Q: How does a nanobody grip a site built mostly of loops, where greasy methionines and a proline sit among histidines, charged side chains and exposed backbone?

A: It has to cover the nonpolar patches while leaving polar groups with partners. The target here is a YtkA-like domain-containing protein. Every structure and outcome discussed is computed, and none is measured.

Q: The target sequence is: MPKQQMKWLGWLGAIFLLLAVTGCGGSDKKAGNIELQATQDGYQAKLEIKPGIAGVNTYTVTITNDQAQAESGQGAVLHFEMPSMDTHGKSEKELKKKKEASWQESGPHIMMPGEWQSTLEWKDDQGKDHTFLYNYEIKE

The starting nanobody is: QLQLVESGGGLVQAGGSMRLSCAASRNIELMEVGWHRQAPGKQRELVAKIMLEYPEYADSVKGRFTISRDNTKNTVYLQMNSLKVEDTAVYYCAAFDFNAAKDYWGQGTQVTVSS

In silico complex, binder last:
């Protein structure tokens, strides 16, 4: 229920409106921070892409288990591709463990505007592999 | 706009090694760059490509060929080891510019592997 009375949903709505405003200003930096969620195997993996542009972004991943507890894991690799591009634009970045239970790296892996798909390959604390899928759009 | 010039091809005996170079006329760091080859009577096929620091290889060359690049020299390399007669082809350097959505190709260099 997307009521404005739910503070959490209201905060997400406000963040979304803020991103839209910064993207509309003409001389804006096109700040469009992207926050994505995916659920697999009882884990929820949040992917943040900042500032959410075609160009250099910082990618941050945090994973929580089904008890809402953060879990670091043993490794994380983030894959990038454009579904509309058959043979170009595929890349990946091995993420580095930064703070407790977060994974981060930066780079220009999102090379152009359009529809993007990312796949997170994450190895949990027991060494088991999990895969999370994200679909998103990078605006011009 | 972008010129690509291959060098390093020639004749080599099976089991030997050869390194190809591709000099670009401007910065290619943010391009997807690579090598294709065309044997007589066959279609051109991907050999290897690299986007940023992540290479991809055709199954037929995996473990024998290594793609690399030196962005300070705008140059792409293909190290070919354990060469086979089946590797005989014209090798083309290619670059895809995401901003222009355009492919650029070199003129090719002949690699001939003799038994």
């Amino acid at each position: 229920m997307p009521k404005q009375q739910m503070k959490w949903l209201g905060w997400l709505g406000a963040i979304f409106l803020l991103l839209a405003v910064t993207g509309c200003g003409g001389s804006d930096k096109k700040a469009g921070n992207i926050e994505l969620q995916a659920t697999q195997d009882g884990y929820q993996a949040k992917l943040e892409i900042k500032p959410g542009i075609a160009g250099v972004n910082t990618y941050t991943v945090t994973i929580t288990n089904d008890q809402a507890q953060a879990e670091s894991g043993q490794g994380a690799v983030l894959h990038f591709e454009m579904p509309s591009m058959d043979t170009h634009g595929k890349s990946e970045k091995e993420l580095k463990k930064k703070k407790e239970a977060s994974w981060q790296e930066s780079g220009p892996h999102i090379m152009m505007p359009g529809e993007w798909q990312s796949t997170l390959e994450w190895k949990d604390d027991q060494g088991k592999d999990h895969t999370f899928l994200y679909n998103y759009e990078i605006k011009e | 706009q972008l010129q690509l010039v291959e060098s390093g091809g020639g004749l080599v005996q099976a089991g030997g090694s050869m390194r190809l170079s591709c000099a670009a006329s401007r910065n290619i760091e943010l391009m997807e760059v690579g090598w294709h080859r065309q044997a007589p009577g066959k279609q051109r096929e991907l050999v290897a490509k690299i986007m940023l620091e992540y290479p991809e290889y055709a199954d037929s060359v995996k473990g024998r060929f290594t793609i690399s690049r030196d962005n300070t020299k705008n140059t792409v390399y293909l190290q070919m080891n354990s060469l086979k007669v089946e590797d005989t082809a014209v090798y083309y350097c290619a670059a895809f510019d995401f901003n222009a959505a355009k492919d650029y190709w070199g003129q090719g260099t002949q690699v001939t592997v003799s038994s």

With residues numbered sequentially along each chain, not by an antibody scheme, where do the two meet?

A: In the binder's CDR1, L30 rests on target P108, and E32 hydrogen-bonds to H88 and the G89 backbone. In CDR2, K49 bonds to the target's T87 backbone, M51 meets M111, L52 covers P108 and H109, and Y54 lies against E92 and K93. In CDR3, F96 touches target M85 and H88, while F98 touches H88, G89, M111 and M112.

Q: Does E56→M + F96→E raise, lower or preserve binding?

A: It lowers predicted binding sharply, and no reliable pose emerges. E56 in CDR2 only grazes target K90, whereas F96 covers M85 and H88. Putting a charge beside methionine is the likelier culprit, though the changes aren't separated.

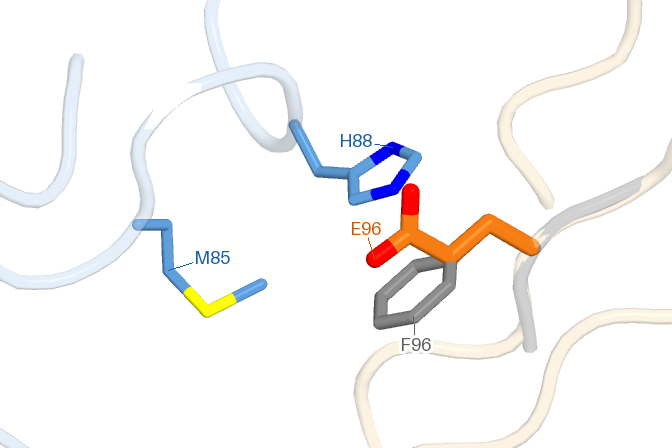
F96→E overlaid on the earlier pose, with the old side chain gray, the new one orange, and target M85 and H88 blue. Only one of the repeated predictions is pictured each time, with dashes for its possible hydrogen bonds; the text goes by what most predictions agree on, which may be fewer bonds.

Q: Would one expect the L52→F candidate to bind less well than the working design?

A: No, comparable binding is expected. The ring keeps leucine's contacts with target P108 and H109 and adds S91 and M111, while binder F98 reaches M85. The extra contacts bring no evident gain, so L52 stays.

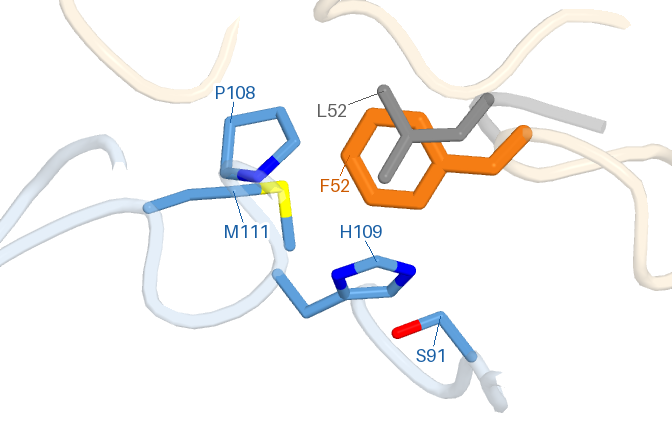
L52→F beside target S91, P108, H109 and M111.

Q: True or false: L52→R + E53→K weakens binding.

A: True, it is predicted to bind far less well, with no dependable pose. L52 offers target P108 a nonpolar partner, and E53 just brushes K93. Two new positive charges in CDR2 may spoil that packing and repel the lysine.

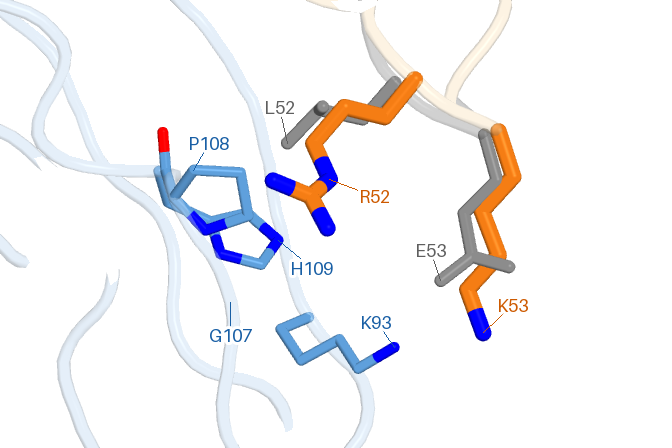
L52→R + E53→K overlaid on the earlier pose, near target K93, P108 and H109.

Q: Is D103→A a neutral change for binding?

A: Yes, it is predicted to be about neutral, and it isn't kept. This CDR3 aspartate only skims target H88, so there seems little to lose. Alanine makes no lasting contact, and binder Y54 picks up target K90.

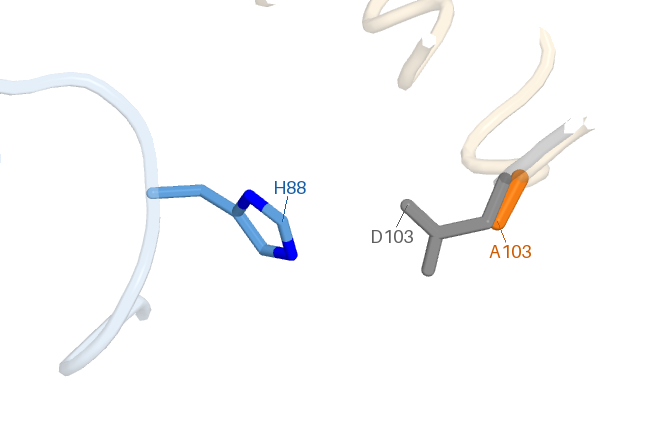
D103→A near target H88.

Q: Does L52→Y raise, lower or preserve binding?

A: It lowers predicted binding, leaving the pose uncertain. Since phenylalanine is tolerated here, tyrosine's hydroxyl is the suspect, perhaps lacking a partner where leucine meets target P108 and H109.

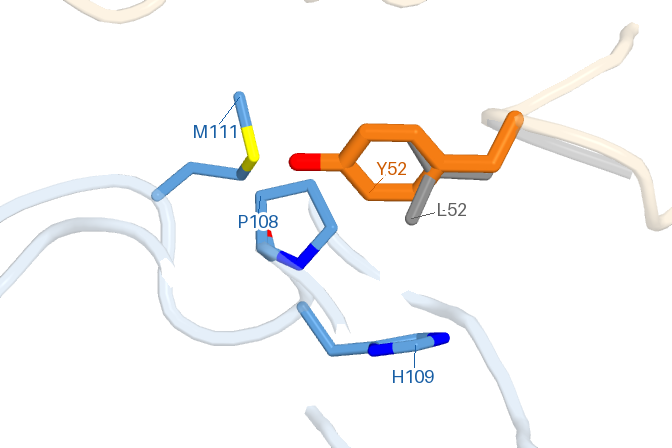
L52→Y overlaid on the earlier pose, near target P108, H109 and M111.

Q: Would one anticipate weaker binding from L30→I + Y54→L?

A: No, better binding is predicted, and this becomes the working design. I30 keeps the contact with target P108. L54 lies against K90, S91 and E92, where tyrosine meets E92 and K93. The smaller side chain may fit this stretch more closely, but either change could be responsible.

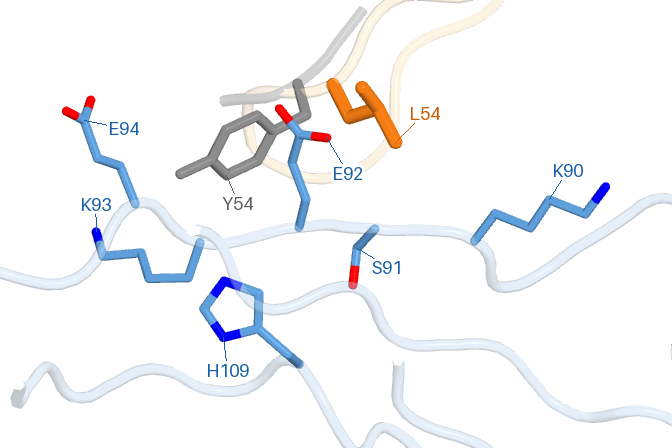
Y54→L beside target K90, S91, E92 and K93.

Q: True or false: with L52→F + D103→A, binding falls below that of the working design.

A: True, the predicted loss is large, and no convincing pose remains. Each change alone is neutral in the starting design, and the old contacts, L52 on target P108 and H109 and D103 grazing H88, don't explain the drop. Either the pairing or the new I30 and L54 background may matter.

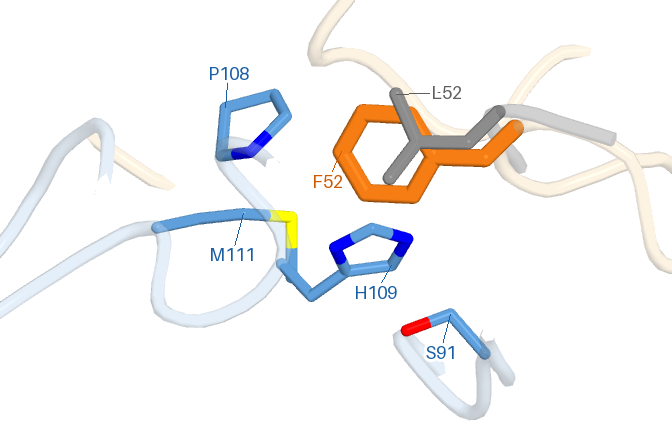
L52→F with target S91, P108, H109 and M111.

Q: Is K49→N + E56→Y neutral for binding?

A: No, it is predicted to be beneficial, and both CDR2 changes carry forward. The shorter N49 keeps the hydrogen bond to the target's T87 backbone. Y56 settles against K90 and S91, where glutamate hardly reaches K90; a ring plausibly suits lysine's hydrocarbon stem.

The pose also shifts. Framework L46 meets target T87, and framework K62 forms a salt bridge with E92. Binder L54 leaves E92 and takes over H109 from L52. Neither change can be credited alone.

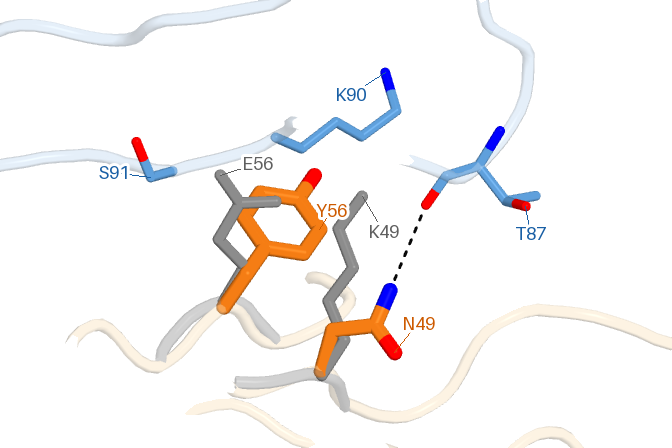
K49→N + E56→Y near target T87, K90 and S91, with the old binder overlaid on the new pose.

Q: Does L54→Y raise, lower or preserve binding now?

A: It lowers predicted binding greatly. Tyrosine retains leucine's contacts with target P108 and H109 and adds K93, but binder L46 loses T87. The larger ring may nudge the binder out of its new seating.

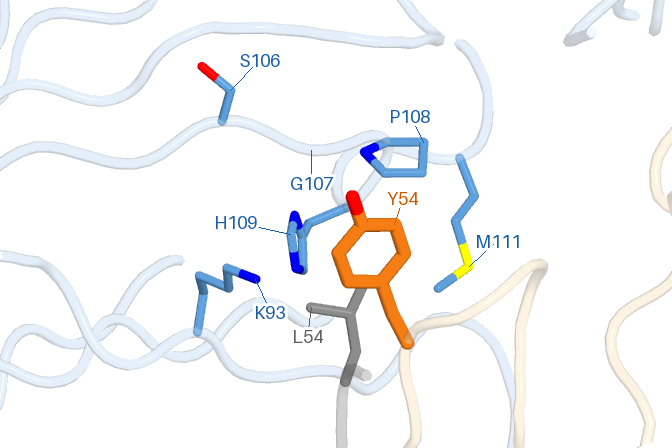
L54→Y among target K93, P108, H109 and M111.

Q: Would one expect the M51→Y candidate to bind less well?

A: No, better binding is expected, and Y51 joins the working design. Like methionine, it rests on target M111, and aromatic rings often pair well with methionine's sulfur. Binder E53 gains target P108 while F98 loses H88, so a small readjustment may contribute.

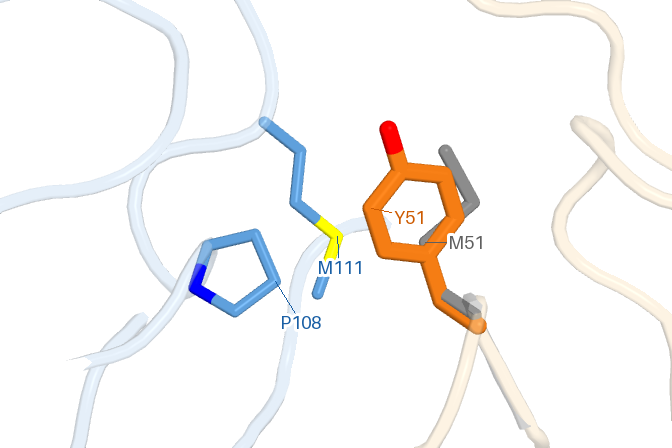
M51→Y beside target P108 and M111.

Q: True or false: L54→N + D103→L weakens binding.

A: True, predicted binding is much weaker, with no trustworthy pose. In the working design, L54 touches target S91, P108 and H109, and D103 now hydrogen-bonds to H88. Asparagine offers less nonpolar surface, and leucine's side chain cannot make that bond, so both could hurt.

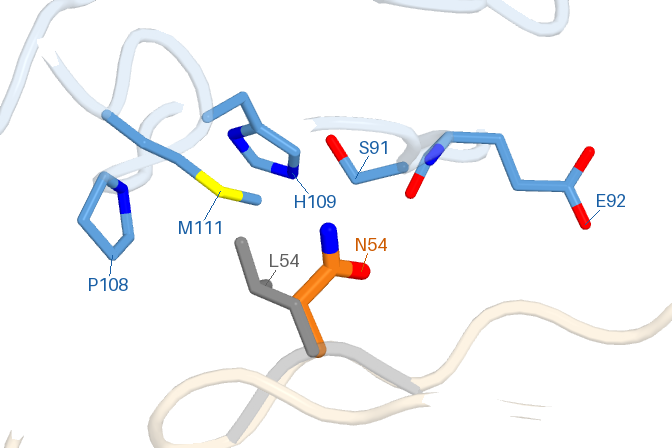
L54→N overlaid on the earlier pose, near target S91, P108 and H109.

Q: Is E32→H a neutral change?

A: No, it is predicted to be strongly detrimental. Histidine touches target H88, G89 and M111 and keeps the G89 backbone bond, but loses the hydrogen bond to H88. Binder E53 also leaves P108, and F98 leaves G89. Target H88 apparently favors a carboxylate partner here.

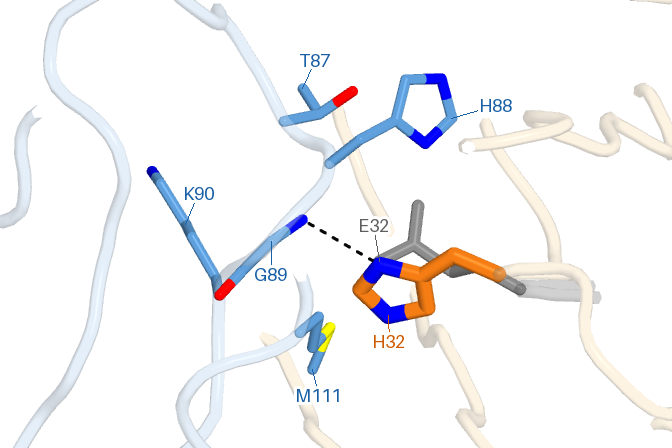
E32→H beside target H88, G89 and M111.

Q: Does L54→Y + F96→Y raise, lower or preserve binding?

A: It lowers predicted binding. Y96 keeps phenylalanine's contacts with target M85 and H88. Y54 holds P108 and H109 but loses S91, and binder E53 loses P108. The earlier result for L54→Y points to that change, leaving the effect of Y96 unresolved.

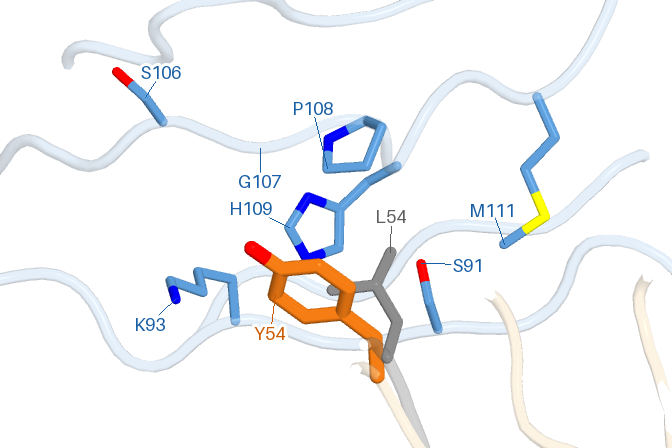
L54→Y near target S91, K93, P108 and H109.

Q: Would one anticipate weaker binding from Y51→F + L54→Y?

A: Yes, weaker binding is predicted. F51 keeps target M111 and adds P108, yet Y54 again gives up S91 and binder E53 loses P108. That recurring pattern suggests tyrosine fits position 54 poorly in this pose; whether Y51 needs its hydroxyl remains open.

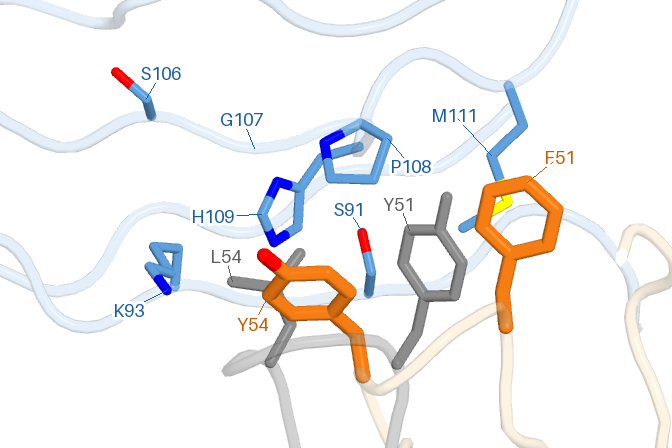
Y51→F + L54→Y near target S91, P108, H109 and M111.

Q: True or false: with Y56→K, binding falls below that of the working design.

A: True, it is predicted to fall far below. Tyrosine lies against target K90, whereas lysine scarcely reaches it, probably because like charges repel. Target T87 also loses its contacts with binder H36 and L46 and its backbone bond to N49. Binder F98 gains M85, evidently too little to compensate.

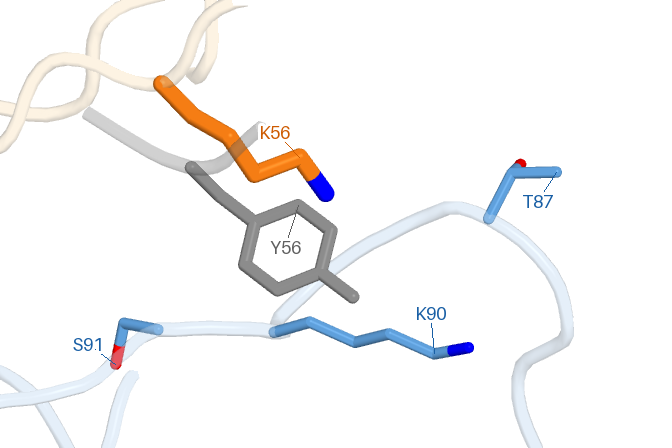
Y56→K near target T87, K90 and S91.

Q: Which design comes out best overall?

A: The one carrying L30→I + K49→N + M51→Y + Y54→L + E56→Y. It is predicted to bind far better than the start, with a confidently modelled interface.

Its sequence is: QLQLVESGGGLVQAGGSMRLSCAASRNIEIMEVGWHRQAPGKQRELVANIYLELPYYADSVKGRFTISRDNTKNTVYLQMNSLKVEDTAVYYCAAFDFNAAKDYWGQGTQVTVSS

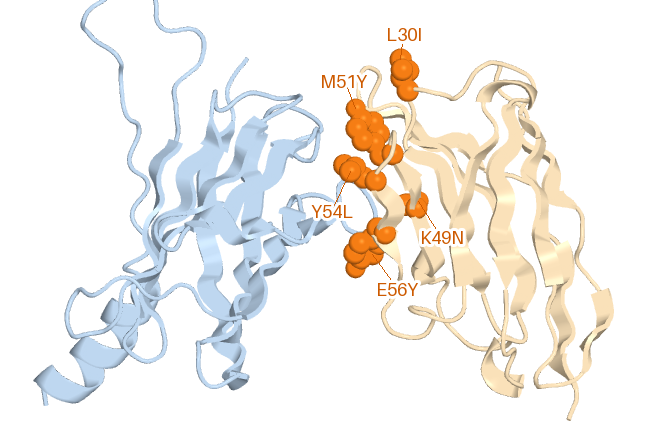
The whole final complex, with the target pale blue, the binder pale orange, and side chains that differ from the start as orange spheres.

Q: What does this target want from a binder?

A: The predictions favor polar partners along the target's T87 to G89 loop: a carboxylate at binder position 32 for H88 and G89, supported by D103 at H88 and N49 at the T87 backbone. Framework H36 and L46 flank T87, and K62 pairs with target E92.

Around these, they favor aromatic rings on the target's methionines: Y51 on M111, F96 on M85, and F98 on M111 and M112. Another ring, Y56, suits target K90. Leucines at binder positions 52 and 54 cover the patch around P108 and H109.

They disfavor lysine at 56, histidine at 32, tyrosine at 52 and, in the shifted pose, tyrosine at 54. Charges at 52 or 96 and asparagine at 54 also look risky, although those appear only in paired changes. Changes that are neutral separately may not stay neutral when combined in a new background.